# A nanobody against a Flavobacteriaceae glycosyl transferase family 28 C-terminal domain-containing protein

The nanobody covers a largely helical surface of this target, where isoleucine, phenylalanine, leucine and valine side chains lie among polar and charged ones.

Target sequence: MILFYAYGSGLGHLNRILSYIKVRALEFSSCIIMTNSTYKTFLPKEIKTMYYPDSFFKNQILFFETLLQIIKQFNVRELVVDVFPSGFYGELHNLDVIKIKKTILARILKPFYFDKYASPQYDDLVVLEKGIMLEHYNFSKTVSVPIKEGFIFSKQEINLQIPFFFILHSGPEEEVIQLYRLAQLYRKNSEHIYIQTFSKMQKLKDENVTFIFSERPIFSLLHASTKIFTACGFNTFYATQNYRQKQFFLPFKRTFDDQFKRKKYNSIA

Starting nanobody: QLQLVESGGGLVQAGGSMRLSCAASRNIISYSMGWHRQAPGKQRELVAKIVLSATLYADSVKGRFTISRDNTKNTVYLQMNSLKVEDTAVYYCAATLLGGRLRYWGQGTQVTVSS

Backbone model:
Amino acid sequence: MILFYAYGSGLGHLNRILSYIKVRALEFSSCIIMTNSTYKTFLPKEIKTMYYPDSFFKNQILFFETLLQIIKQFNVRELVVDVFPSGFYGELHNLDVIKIKKTILARILKPFYFDKYASPQYDDLVVLEKGIMLEHYNFSKTVSVPIKEGFIFSKQEINLQIPFFFILHSGPEEEVIQLYRLAQLYRKNSEHIYIQTFSKMQKLKDENVTFIFSERPIFSLLHASTKIFTACGFNTFYATQNYRQKQFFLPFKRTFDDQFKRKKYNSIA
Amino acid sequence: QLQLVESGGGLVQAGGSMRLSCAASRNIISYSMGWHRQAPGKQRELVAKIVLSATLYADSVKGRFTISRDNTKNTVYLQMNSLKVEDTAVYYCAATLLGGRLRYWGQGTQVTVSS
């Protein structure tokens, strides 16, 4: 069994893990995910997903006890940690007492994270993007895993109002509104705007806007749009990597992710 | 602030046994507790570590040393059996707060193994 640590309340961490599983050709039935994401129903049913509330990850004693129990109960032979080498709250700091293979999926993190939390020792470090500060990690080797090639798109059919702009952003509503305002600067021909979001959009009134809910970026909206507007979160940024010529970015502040650094180092194909 | 005081060191013949104790100034349940040692002219090295029910040992001491804790006495122990001359060192107790970087050290206790 392979255990995945996926801290993040949204779908992004789960999508990255699913991409990793698919690119590595791992059997779904051999994979277990620990997460605080409520979107576990969007994963294949064969993947065992264990939901825990955010308070569980904050409870250092309960978290580590549960981790040891899962490893023993399921005969876990590898732990794959998404993003946070010491966990979001430092709850993974003592991984050295756990005698299984350890892999970290490294994306950009602010130096502030490493000021708070030292990295435990990892066997493998997967470098996901440019701009990662490898000196903050402890690892035996780097491994190349083409995780960006494993992203899945929705084939949902939409009766498109051409020409149109596409906004892809999970939320919150305020950030979606900021992307809408950016799109308005380019809206010269009464273009329709498709907004794919998980947010309840209550403050935006526009008869030429359609809101869409989907667990995956919709391929037809990416392909057929004249302009794309997104933030710089990891999954959205790399799922849209083939559309840089028509894409406009608005990076947002996060606790540990650095969307501004990602844009700076990775927006030029 | 957490204070750590080691005791139980001294002189012992090779093949003998010794138990070290580390008394903490307050409850240790929220700490990763460990023993480190520093032989003359060498760098300090991890000997044993305990986090809740999980233990880690240096290869050189596996099967001979046992780390344990008594949370009611705020004390960590190192039982050292089948002692060798190369086990001669100053032994330090260490505590690291779970979820953080902050580490506390004791002043150390000398263990001398004579042939």

All structures and outcomes here are computed predictions rather than measurements, and real binding may differ. Numbering is sequential along each chain, not by an antibody scheme, and residues belong to the binder unless marked as the target's. Each round makes two swaps in the working design, the best so far.

## CDR2 and its neighboring binding loops

Round 1 swaps leucine 52 to tyrosine and threonine 55 to alanine in CDR2. Leu52 rests against target Ile61, Phe64 and Glu65, while Thr55's backbone hydrogen-bonds to target Lys99. The variant is predicted to engage the target far less strongly than the working design. It has no reliable placement, so crowding by tyrosine is only a guess.

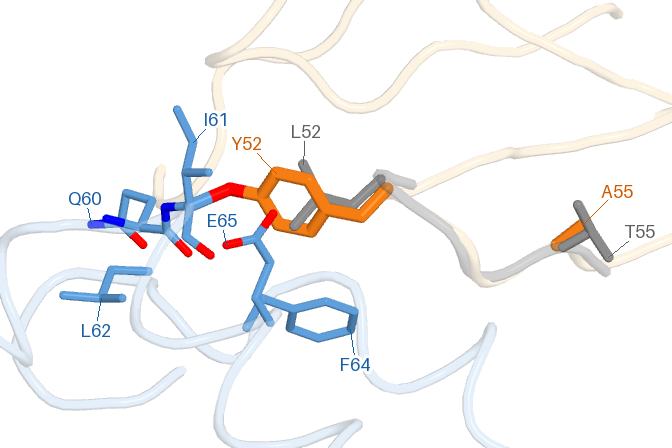
Leucine 52 to tyrosine and threonine 55 to alanine, with old side chains gray, new ones orange, and target residues, including Ile61, Phe64 and Glu65, blue. In every panel, a dashed line is a polar contact in that particular model; the discussion ignores those that don't recur across predictions.

Round 2 swaps isoleucine 29 to arginine in CDR1 and serine 53 to threonine in CDR2. Ile29 contacts target Ile61, and Ser53 grazes target Leu68. In the model, the variant behaves as an improved binder, and both swaps stay. Both positions keep their contacts, and Arg29 adds a salt bridge to target Glu65, though Leu52 loses target Ile61. The charge pairing plausibly helps, but neither swap is tested alone.

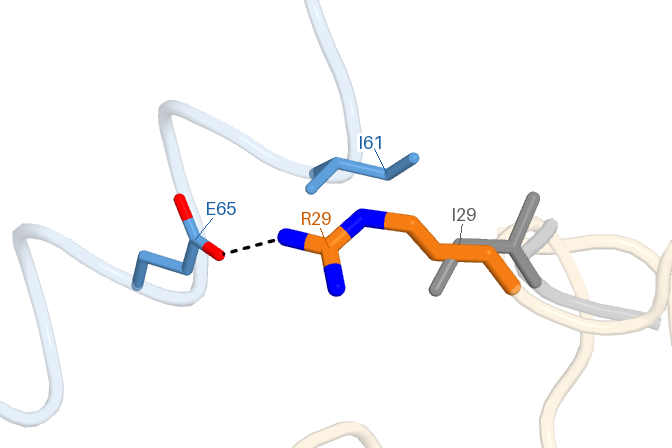
Isoleucine 29 to arginine, with target Ile61 and Glu65.

Round 3 swaps alanine 54 to leucine and arginine 101 to tryptophan. Ala54 nestles against target Leu68 and Val97. Arg101, in CDR3, hydrogen-bonds to the backbone of target Phe114 and Asp115. Modeling suggests that the binder loses much of its affinity. No dependable pose emerges; leucine may be too bulky, and tryptophan lacks arginine's multiple hydrogen-bond donors.

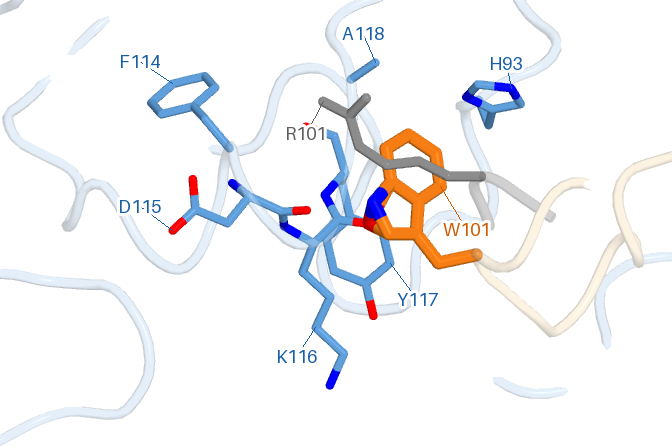
Arginine 101 to tryptophan, with target His93 and Phe114 through Ala118.

Round 4 swaps leucine 52 to glycine and, in CDR3, leucine 98 to serine. Leu52 lies against target Phe64 and Glu65, and Leu98 against target Gln60. Carrying both, the binder is expected to attach far less firmly. Its placement is uncertain, but losing two nonpolar side chains could leave too little surface to bury.

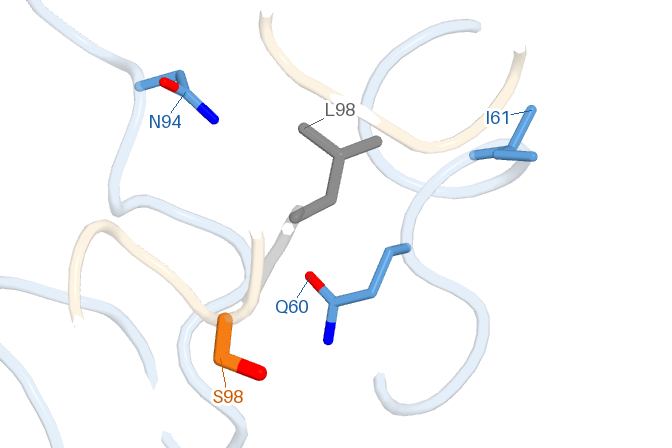
Leucine 98 to serine, overlaid on the earlier design's pose, with target Gln60, Ile61 and Asn94.

Round 5 swaps serine 32 to glutamate in CDR1 and lysine 49 to glutamine in CDR2. Ser32 brushes target Asn94, while Lys49 hydrogen-bonds to it and forms a salt bridge with target Asp96. By prediction, the variant probably binds far less strongly. Its contacts are unresolved, but both swaps make the binder more negative near an acidic target residue, which may be unfavorable.

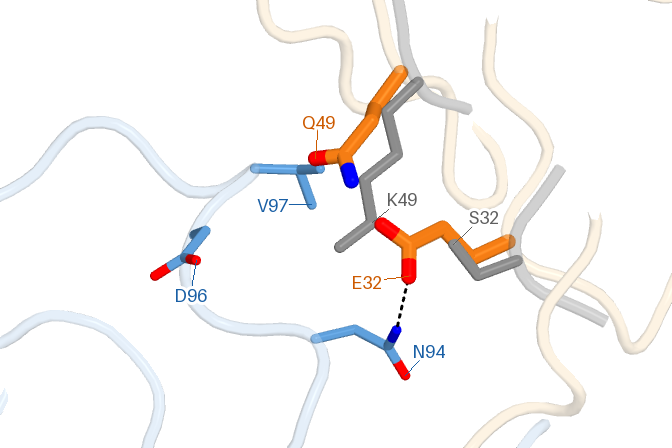
Lysine 49 to glutamine and serine 32 to glutamate, with target Asn94, Asp96 and Val97.

Round 6 swaps leucine 52 to aspartate and glycine 99 to alanine. Leu52 contacts target Phe64 and Glu65, and the backbone of Gly99, in CDR3, hydrogen-bonds to target Gln60. The change sharply decreases computed affinity, leaving no trustworthy pose. Aspartate may be repelled by target Glu65, and alanine may restrict the loop's backbone.

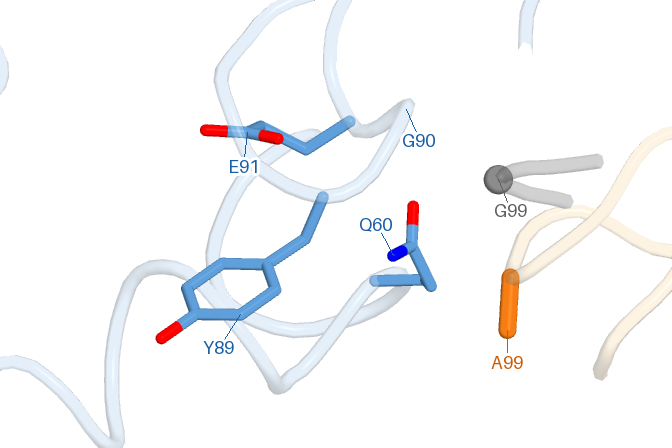
Glycine 99 to alanine, overlaid on the earlier design's pose, with target Gln60, Tyr89 and Gly90.

## The rim and the nonpolar center

Round 7 swaps serine 30 to glycine in CDR1 and leucine 97 to lysine in CDR3. Ser30 skims target Ile61, and Leu97 has no lasting target contact. The variant is predicted to engage the target more strongly and becomes the working design. Neither new residue adds a contact, but Leu98 now reaches target Ile61, so the benefit may be indirect.

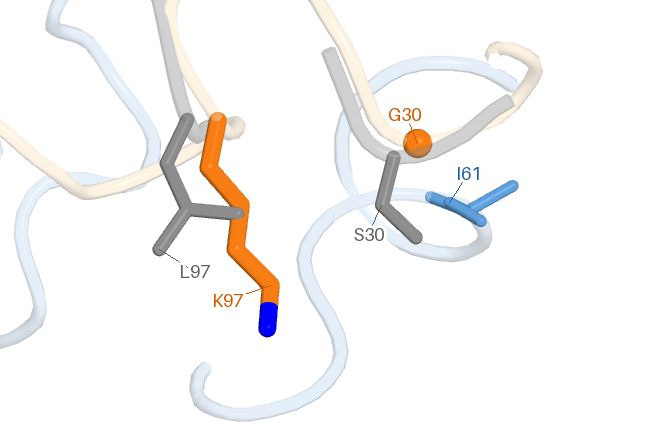
Serine 30 to glycine and leucine 97 to lysine, with target Ile61.

Round 8 swaps arginine 29 to tyrosine and valine 51 to tryptophan. Arg29 pairs with target Glu65, while Val51, in CDR2, sits among target Phe64, Asn94 and Val97. In the model, the variant behaves as a compromised binder. Tyr29 touches target Ile61 but forms no salt bridge, and Trp51 trades target Val97 for Ile61. Gly99 gains a backbone hydrogen bond to target Ala118, yet Ala54 and Leu98 lose packing, suggesting that the larger ring displaces the loops.

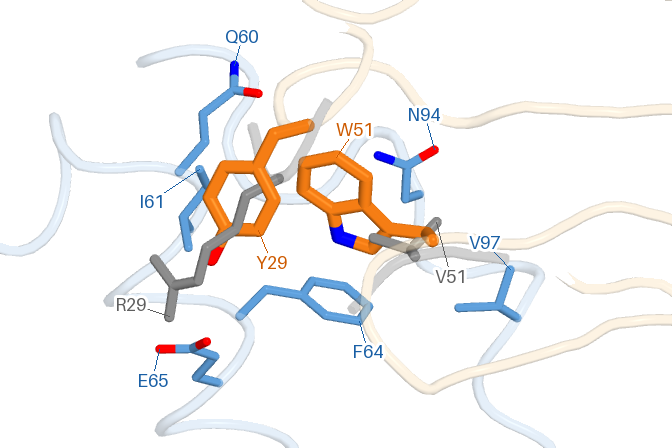
Valine 51 to tryptophan and arginine 29 to tyrosine, with target Ile61, Phe64, Glu65, Asn94 and Val97.

Round 9 swaps leucine 52 to arginine and arginine 101 to leucine. Leu52 meets target Phe64 and Glu65, and Arg101 bonds to the backbone of target Phe114 and Asp115. Modeling suggests a large loss of affinity, with no settled pose. Arginine may suit the target's phenylalanine poorly, and a leucine side chain cannot donate hydrogen bonds.

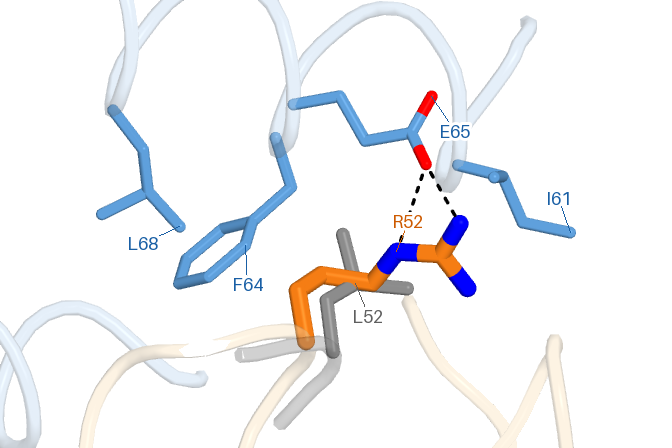
Leucine 52 to arginine, with target Ile61, Phe64, Glu65 and Leu68.

Round 10 swaps valine 51 to serine and arginine 101 to tryptophan. Val51 contacts target Phe64, Asn94 and Val97, while Arg101, besides its hydrogen bonds, leans on target Lys116 and Tyr117. Carrying both, the binder is expected to attach far less firmly. It cannot be placed reliably; serine may be too small and polar, and tryptophan again shares suspicion with another swap.

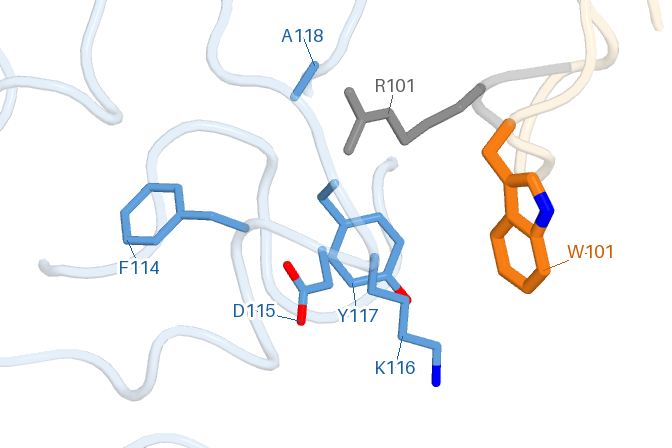
Arginine 101 to tryptophan, overlaid on the earlier design's pose, with target Phe114 through Ala118.

## Along CDR3 and across the interface

Round 11 swaps serine 32 to alanine and glycine 100 to lysine. The old residues lightly touch target Asn94 and His93, respectively. By prediction, the variant probably binds more strongly, and both swaps carry forward. The new residues make the same faint contacts, which leaves the gain unexplained.

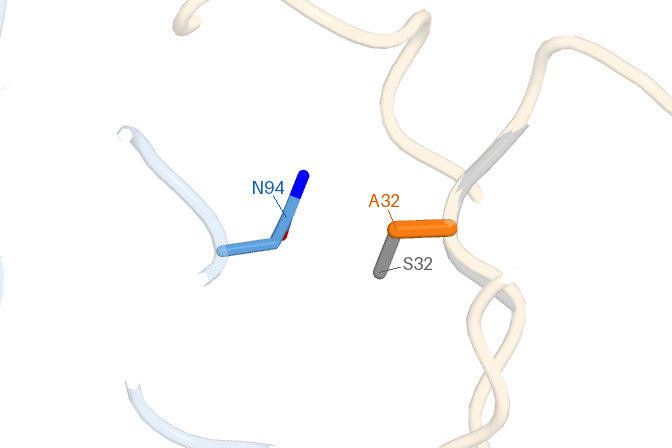
Serine 32 to alanine, with target Asn94.

Round 12 swaps threonine 96 to serine and leucine 102 to lysine, at CDR3 positions without persistent target contacts. The change leaves computed affinity about the same, and the working design stands. Neither replacement holds a contact either, which probably explains the tolerance.

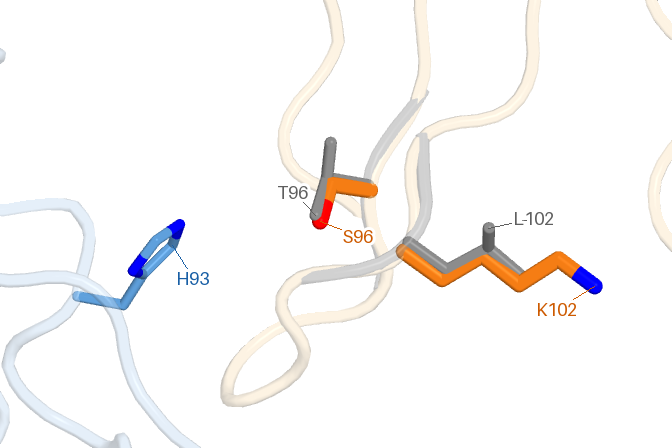
Threonine 96 to serine and leucine 102 to lysine, with target His93.

Round 13 swaps threonine 55 to glutamine and leucine 98 to asparagine. Thr55's backbone bonds to target Lys99, and Leu98 rests on target Gln60 and Ile61. The variant is predicted to engage the target far less strongly. Both replacements make only glancing contact, and Arg101 loses its hold on target Asp115 and Tyr117, suggesting that the loosening spreads.

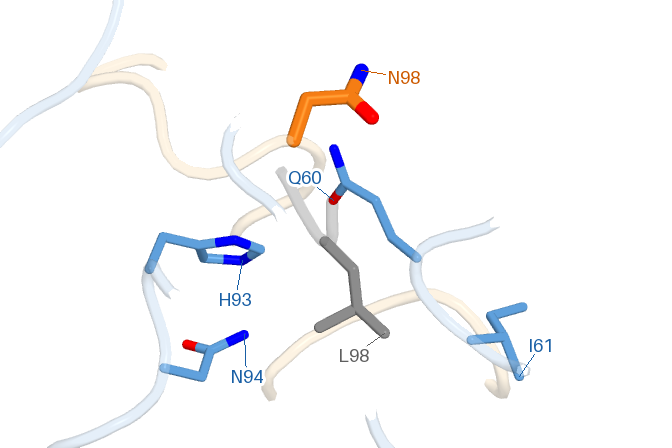
Leucine 98 to asparagine, with target Gln60, Ile61, His93 and Asn94.

Round 14 swaps leucine 52 to phenylalanine and glycine 99 to serine. Leu52 touches target Phe64 and Glu65, and Gly99's backbone bonds to target Gln60. In the model, the variant behaves as a severely compromised binder. Phe52 additionally reaches target Ile61 and Leu68, but Ser99 lacks the hydrogen bond and Leu98 slips off target Gln60. Extra contact at one position apparently cannot offset a poorer fit elsewhere.

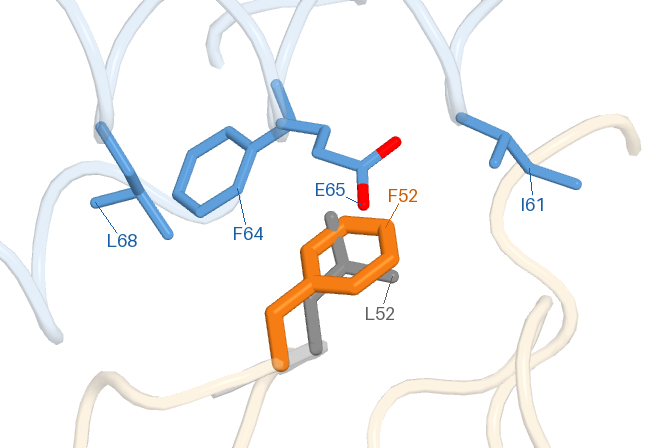
Leucine 52 to phenylalanine, with target Ile61, Phe64, Glu65 and Leu68.

## The whole interface

The best design comes from round 11 and carries Arg29, Gly30, Ala32, Thr53, Lys97 and Lys100. It is predicted to bind far better than the start, with moderate confidence in its interface.

Final nanobody: QLQLVESGGGLVQAGGSMRLSCAASRNIRGYAMGWHRQAPGKQRELVAKIVLTATLYADSVKGRFTISRDNTKNTVYLQMNSLKVEDTAVYYCAATKLGKRLRYWGQGTQVTVSS

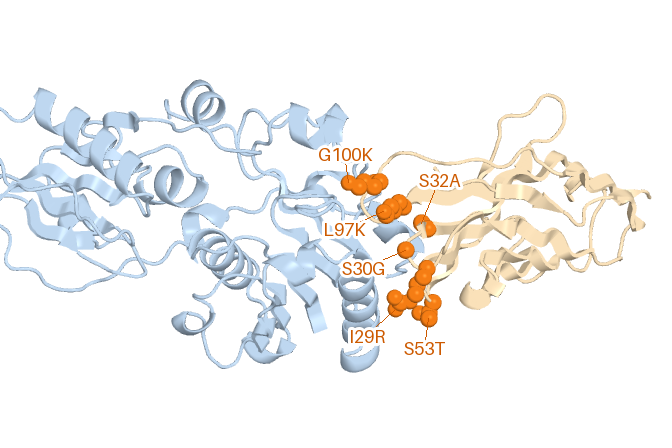
The final complex, with the target pale blue, the binder pale orange and side chains that differ from the start as orange spheres.

The predictions favor medium-sized aliphatic side chains at the center: Val51 and Leu52 on target Phe64, and Leu98 on target Gln60 and Ile61. Ala54 and Leu56 cover target Val97. Around these, they favor positive residues with specific partners: Arg29 with target Glu65, Lys49 with target Asp96, and Arg101 with the backbone of target Phe114 and Asp115. Thr55 and Gly99 supply backbone hydrogen bonds.

Because swaps come in pairs, individual preferences remain inferences. Still, the predictions argue against aromatic, charged or very small replacements at the center, added negative charge near target Asp96, and replacing Gly99 or Arg101. They favor preserving that core and varying the rim.